# Mutations in a nanobody directed at a SWIM zinc finger protein

A tyrosine set between two prolines marked one edge of the site, projecting from a loop rich in acidic residues. Beside it lay a hydrophobic surface formed by strands and helices. The target was a SWIM zinc finger family protein, or possibly one domain of it, from an unclassified Endozoicomonas, and the binder was a nanobody.

Target sequence: MHSLNPDLIDLFRAKTAQRGVDYFRRNKVISLELDDETGILSGQVKGSEGRVYLVDIELNPYPDDPAEDAVSGTCTCPIQFNCKHVCALMLRAEKHFGRGSN

Starting nanobody: QVQLQESGGGLVQAGGSLRLSCAASGTISIFSPMGWYRQAPGKERELVASILFGIRTYYADSVKGRFTISRDNAKNTVYLQMNSLKPEDTAVYYCAVYRPSIGGRRPPEYYWGQGTQVTVSS

The predicted pose of the binder on its target:
Amino acid sequence: MHSLNPDLIDLFRAKTAQRGVDYFRRNKVISLELDDETGILSGQVKGSEGRVYLVDIELNPYPDDPAEDAVSGTCTCPIQFNCKHVCALMLRAEKHFGRGSN
Amino acid sequence: QVQLQESGGGLVQAGGSLRLSCAASGTISIFSPMGWYRQAPGKERELVASILFGIRTYYADSVKGRFTISRDNAKNTVYLQMNSLKPEDTAVYYCAVYRPSIGGRRPPEYYWGQGTQVTVSS
Repeated sequence: MHSLNPDLIDLFRAKTAQRGVDYFRRNKVISLELDDETGILSGQVKGSEGRVYLVDIELNPYPDDPAEDAVSGTCTCPIQFNCKHVCALMLRAEKHFGRGSN
Repeated sequence: QVQLQESGGGLVQAGGSLRLSCAASGTISIFSPMGWYRQAPGKERELVASILFGIRTYYADSVKGRFTISRDNAKNTVYLQMNSLKPEDTAVYYCAVYRPSIGGRRPPEYYWGQGTQVTVSS
């Protein structure tokens, strides 16, 4: 079992990261897809009561504006941005792409 | 604490090629861009190329079509293949890791290598 990447976890606020780790460990991330042409990483994350949220993560290797993030996530959940579902998807992507598939 | 070690610099004639390597120690997320900057005497440090996730790339206009950046996520290593080198490419080349911010949690940071000299003679 791989330990979680602390560099990734530190990108989020502590409560968001804690909830994202919980969702990742409970296998709430049910799909993961990378579109090489657009640079969008997408996935489905299960919520409560059978809801499924759609998460998109935009990858920008050099933001034009210093205030822009190299990585930004949106979600169809009520929080909409950089939520626990975004965190969970990024953790799944780190496991899948960062250390090879398992 | 990320430490970066560059290699592959040197002296080459115009039109030649060099391949730079940068090995990172420590933990780096695939969501942290890695890249190469260069600084010529009397000039400001400028971004040459950056790569995120092993697939999303950016190149300065002055090097497009001549330089190729790549990353091995498993080894935390980034490479810069420099072809068709020109005297204007002469500079100290620095490896960098950009640690982004998400949701404004903390200011973004750069981690820098020590640099490797590239000299292109006519």

Every structure and outcome came from computational prediction, not from an assay. Each candidate carried one mutation and was compared with the template, the best design up to that point. Residues were numbered sequentially along each chain rather than by an antibody scheme.

## Serine in place of Thr27

Serine at this CDR1 position left predicted binding about the same, and the template stood. Like threonine, it rested against the target's Pro6, and it added a hydrogen bond to Asn5. Either small hydroxyl side chain seemed adequate.

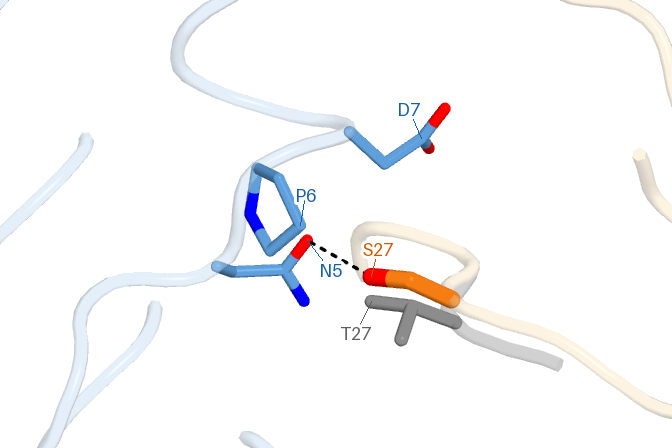
Serine in place of Thr27 near target Asn5, Pro6 and Asp7, with the old side chain gray, the new one orange and target residues blue. These views use one predicted model apiece and draw its polar contacts as dashes; the text counts only contacts that most of the models share.

## Phenylalanine in place of Arg56

With phenylalanine at this CDR2 position, the candidate was an equivalent predicted binder and was not adopted. The ring kept arginine's contacts with the target's Gly39, Leu59 and Pro61 and reached Leu34 and Asp36. Losses elsewhere, including the contact of binder Ile55 with Asp36, may have offset the wider coverage.

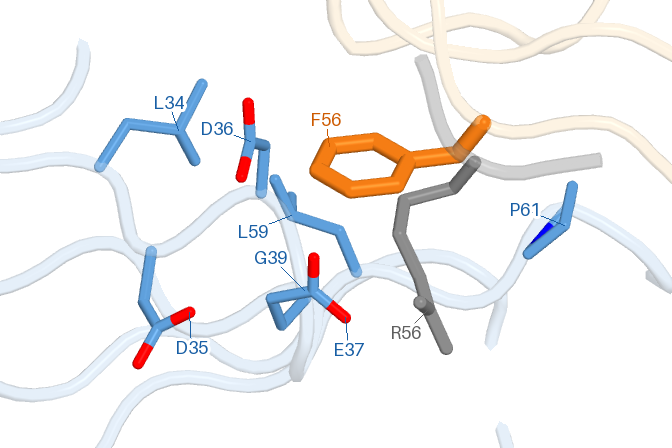
Phenylalanine in place of Arg56, with target Leu34, Asp36, Gly39, Leu59 and Pro61.

## Threonine in place of Gly103

Threonine in this part of CDR3 gave a better predicted binder, which became the template. Glycine had only grazed the target's Asp69 and Asn82, and threonine lay just as lightly against Leu11, Arg13 and Asn82. Direct contacts therefore explained little, although a branched residue may have steadied the loop. Elsewhere, binder Phe53 gained target Ala93 and binder Tyr58 gained Pro61.

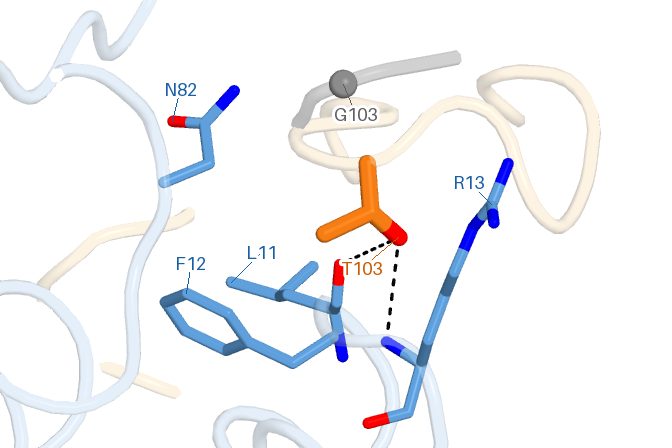
Threonine in place of Gly103, beside target Leu11, Phe12, Arg13 and Asn82.

## Phenylalanine in place of Arg56, with Thr103

On the new template, phenylalanine at position 56 made a poorer predicted binder and was set aside. The ring touched the same residues as before, but binder Phe53 lost the target's Leu41 and Ala93, and binder Tyr37 lost its hydrogen bond to Asp64. The ring may have unsettled its neighbours.

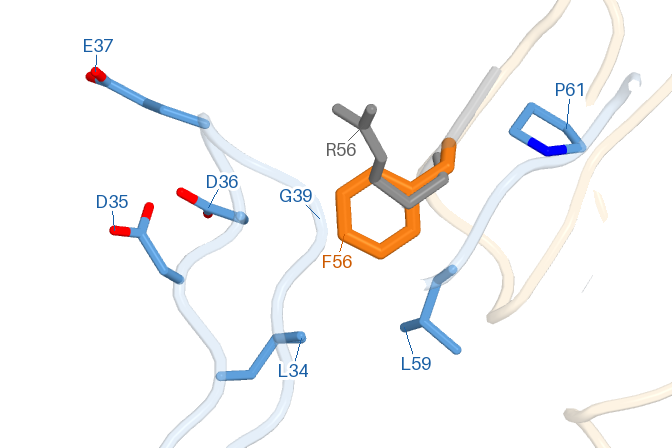
Phenylalanine in place of Arg56, facing target Leu34, Asp36, Leu59 and Pro61.

## Lysine in place of Ile28

The candidate with lysine at this CDR1 position was a far poorer predicted binder. Isoleucine had made little contact, whereas lysine formed a salt bridge with the target's Asp7. However, the binder's Arg99 lost its own bridge to Asp7, and binder Thr27 left Pro6. The new charge appeared to displace an existing pairing, though this hardly accounted for so large a decline.

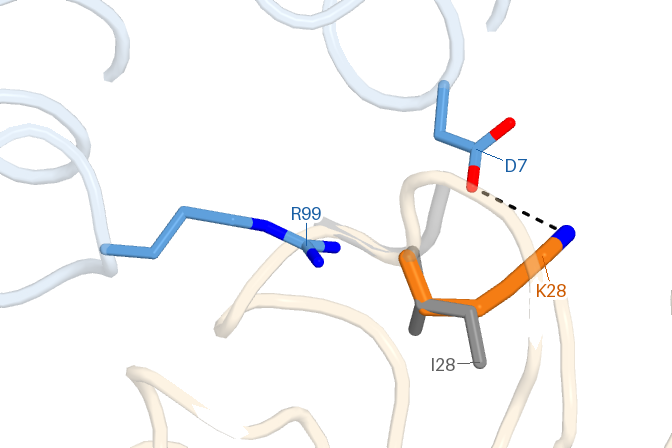
Lysine in place of Ile28, with the target's Asp7 and Arg99.

## Valine in place of Arg56

Valine at position 56 yielded a poorer predicted binder. It still met the target's Leu59 and Pro61 but no longer reached Gly39. A short, neutral side chain probably suited this acidic edge less well than a long, positive one.

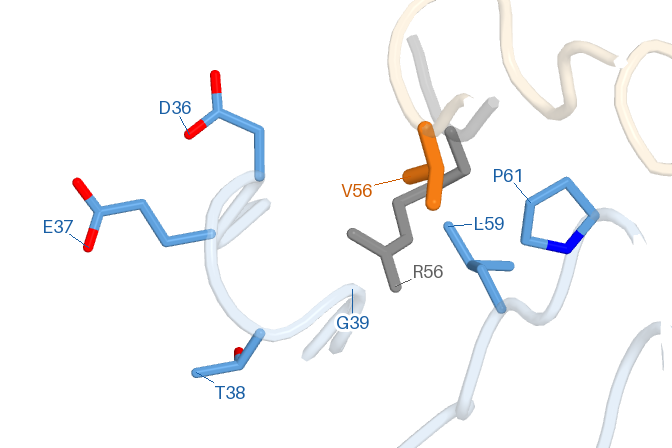
Valine in place of Arg56, near target Gly39, Leu59 and Pro61.

## Asparagine in place of Arg56

Asparagine at the same position produced a much poorer predicted binder, and arginine stayed. Like valine, it kept the target's Leu59 and Pro61 and lost Gly39, while binder Tyr58 also left Pro61. Setting a polar amide against nonpolar residues may have added to the cost, despite some contacts gained elsewhere.

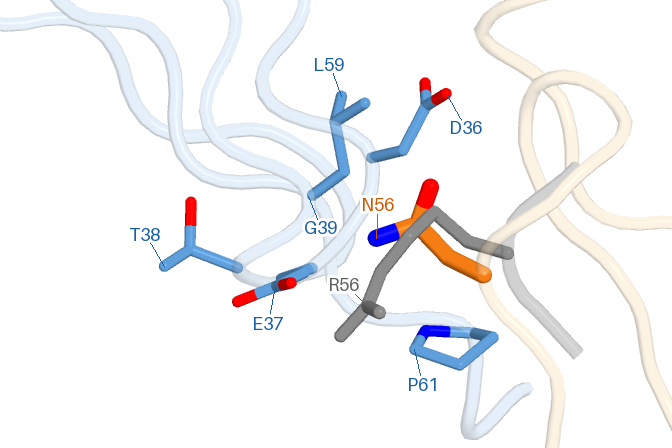
Asparagine in place of Arg56, near target Gly39, Leu59 and Pro61.

## Serine in place of Ile30

A poorer predicted binder resulted from serine at this CDR1 position. It retained the backbone hydrogen bond to the target's Glu94 and added a side-chain bond, but gave up isoleucine's contact with Phe97. Binder Ser29 lost its own bond to Glu94, and binder Phe31 and Phe53 each lost some hydrophobic contact. Covering Phe97 seemed more valuable than the new polar interaction.

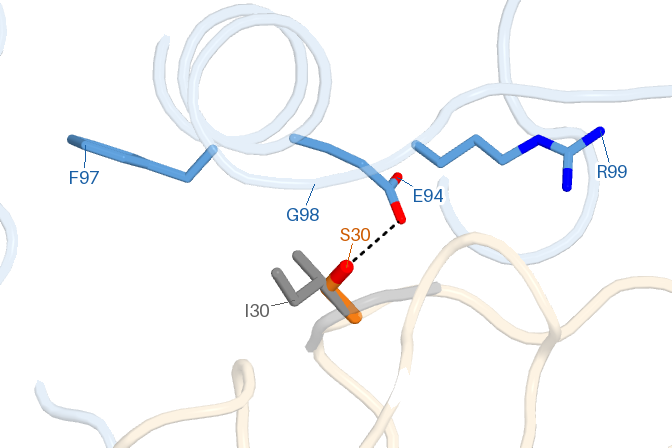
Serine in place of Ile30, beside target Glu94 and Phe97.

## Methionine in place of Ser32

Methionine at this CDR1 position made a better predicted binder and was carried forward with Thr103. Serine had hydrogen-bonded to the target's Asp7, which methionine scarcely reached, and binder Ser29 and Arg99 also released that aspartate. Meanwhile, binder Ile102 and Thr103 gained backbone-to-backbone hydrogen bonds with target Leu11, as did Thr103 with Arg13. The benefit was probably indirect, with CDR3 settling along the target's main chain.

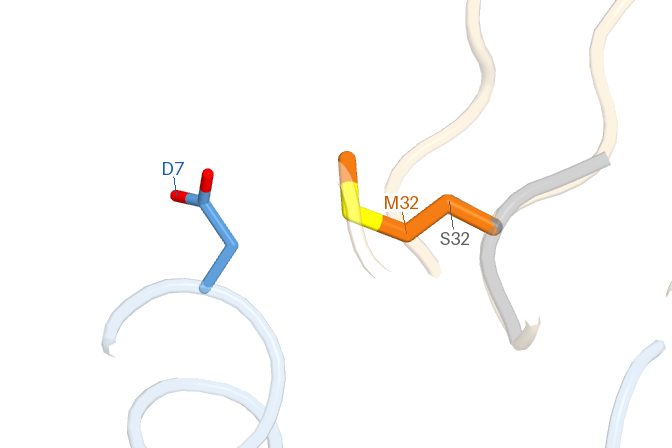
Methionine in place of Ser32, with target Asp7.

## Phenylalanine in place of Arg56, with Met32 and Thr103

In this background, phenylalanine at position 56 was a poorer predicted binder than the template. Arginine now donated a hydrogen bond to the backbone of target Leu59, which the ring could not do. Phenylalanine again reached Leu34 and Asp36, but binder Ile55 lost Leu34, and binder Ile102 and Thr103 lost their backbone bonds to Leu11.

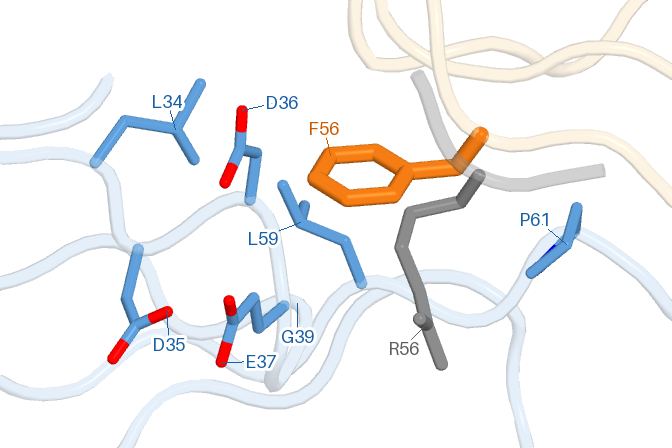
Phenylalanine in place of Arg56, among target Leu34, Asp36, Gly39, Leu59 and Pro61.

## Tryptophan in place of Arg56

Tryptophan at position 56 gave a far poorer predicted binder. It spread across the target's Asp36, Glu37 and Thr38 as well as arginine's former partners, yet lost the bond to Leu59. The backbone pairing of binder Ile102 and Thr103 with the target also disappeared. Bulk here may have shifted the whole nanobody, and arginine remained unsurpassed.

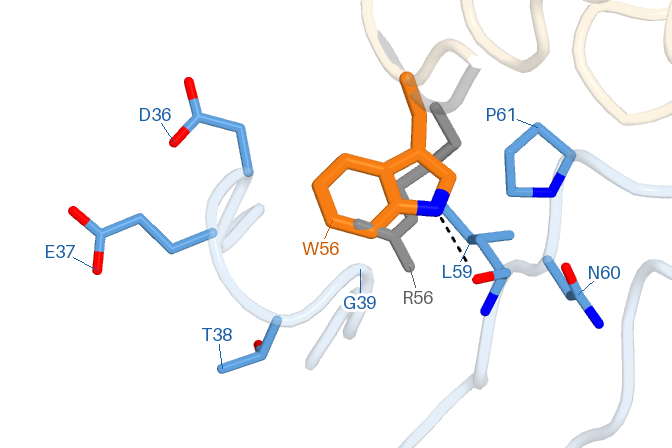
Tryptophan in place of Arg56, with target Asp36, Glu37, Thr38, Leu59 and Pro61.

## Arginine in place of Pro100

With arginine at this CDR3 position, the candidate was a much poorer predicted binder. Proline had lain against the target's Leu11; arginine instead formed a salt bridge with Asp69 and a hydrogen bond to the backbone of Pro66. Binder Tyr98 also left target Ala70. Proline's rigidity and nonpolar contact were probably worth more than the charge pair.

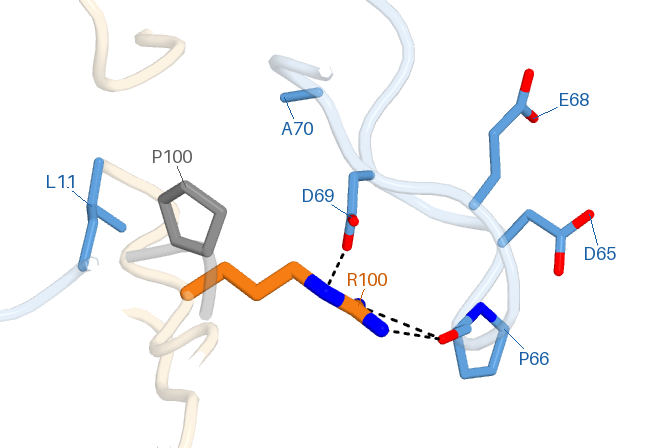
Arginine in place of Pro100, near target Leu11, Pro66 and Asp69.

## Methionine in place of Ser50

Methionine at this CDR2 position led to a poorer predicted binder. It touched the target's Pro61 but could not reproduce serine's hydrogen bond to that residue's backbone. Binder Tyr58 and Tyr98 lost Pro61 and Pro63 respectively, suggesting that the longer side chain crowded the tyrosine-bearing loop of the target.

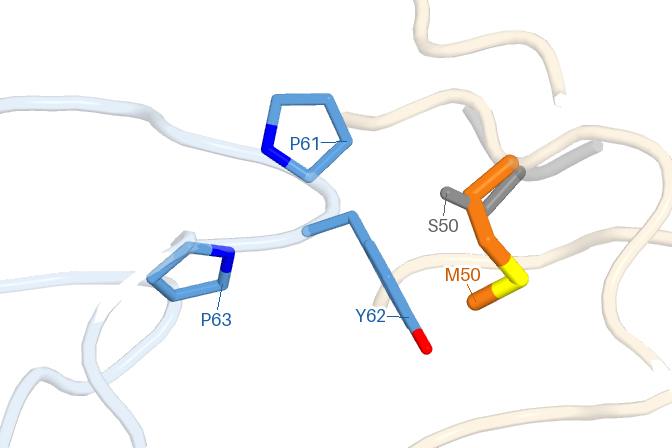
Methionine in place of Ser50, against target Pro61, Tyr62 and Pro63.

## Isoleucine in place of Thr103

Isoleucine at position 103 made a far poorer predicted binder. Threonine had paired its backbone with the target's Leu11 and Arg13 and bonded through its hydroxyl to the Arg13 backbone. Isoleucine lost all of this and touched Asn82 instead. Since both residues are branched, threonine's advantage probably lay in its hydroxyl and smaller size.

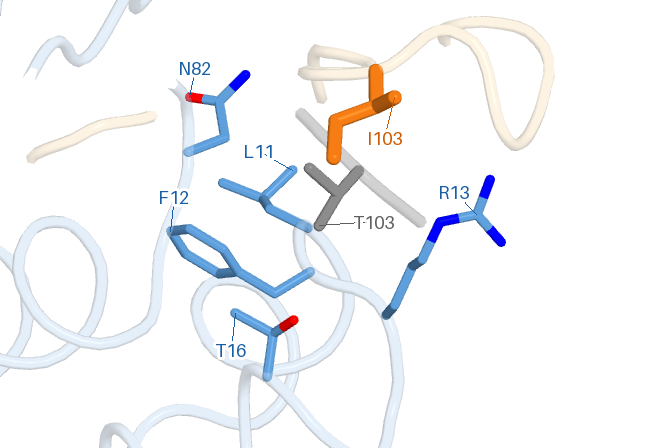
Isoleucine in place of Thr103, with target Leu11, Arg13 and Asn82.

## Methionine in place of Tyr98

The candidate bearing methionine at this CDR3 position was a poorer predicted binder. Tyrosine had spanned the target's Pro63 and Ala70, whereas methionine kept only Pro63. Binder Arg99 regained its salt bridge to Asp7 but left Leu11, and binder Ile102 lost its backbone bond there. The broad ring appeared to support CDR3 better than a flexible chain.

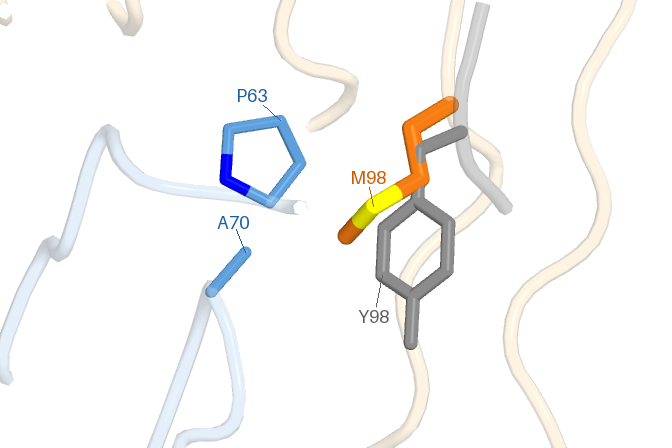
Methionine in place of Tyr98, beside target Pro63 and Ala70.

## Threonine in place of Ile102

Threonine at this CDR3 position produced a much poorer predicted binder. Isoleucine had nestled among the target's Leu11, Phe12, Val71, Asn82 and Met90. Threonine retained only Leu11, with a side-chain hydrogen bond replacing the backbone pairing. It was presumably too small and polar for this largely hydrophobic pocket.

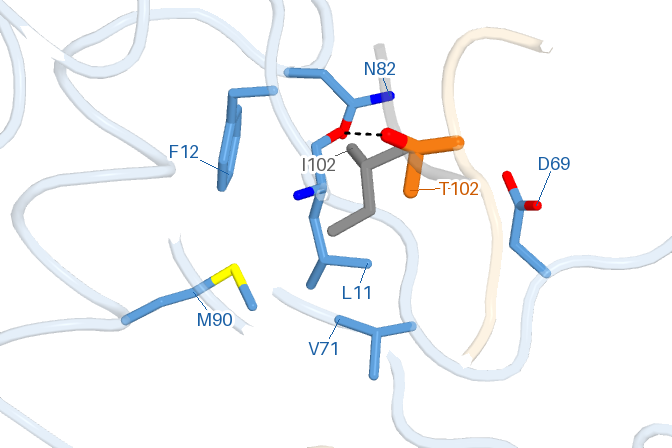
Threonine in place of Ile102, among target Leu11, Phe12, Val71, Asn82 and Met90.

## The resulting design

The best design overall carried methionine in place of Ser32 and threonine in place of Gly103. It was a better predicted binder than the starting nanobody, and its interface was modelled with confidence.

Final nanobody: QVQLQESGGGLVQAGGSLRLSCAASGTISIFMPMGWYRQAPGKERELVASILFGIRTYYADSVKGRFTISRDNAKNTVYLQMNSLKPEDTAVYYCAVYRPSITGRRPPEYYWGQGTQVTVSS

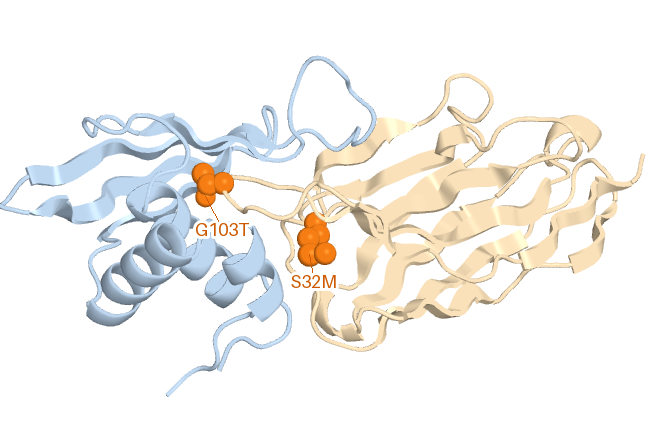
The whole final complex, with the target pale blue, the binder pale orange, and the binder's Met32 and Thr103 side chains as orange spheres.

## What the target asked of a binder

The predictions favored hydrophobic side chains at the centre of the site. Binder Phe31 and Phe53, neither of which was mutated, covered the surface around target Leu41, Leu59 and Ala93. Binder Ile30 covered Phe97, and Ile102 filled the pocket beside Leu11 and Phe12. Smaller polar residues at positions 30 and 102 were disfavored.

In CDR3, the predictions favored backbone pairing with target Leu11 and Arg13, with a small hydroxyl residue at binder position 103 and proline at 100. Methionine at binder position 32 appeared to help that pairing indirectly. Along the target's Pro61–Pro63 loop, the preferred binder residues were a small hydrogen-bond donor at 50, an aromatic ring at 98 and a long, flexible arginine at 56. Position 27 accepted either serine or threonine.

The changes to avoid, on these predictions, were short or bulky replacements for binder Arg56, longer nonpolar side chains at 50 and 103, and positive charges at 28 and 100, whose new salt bridges came at the expense of existing contacts.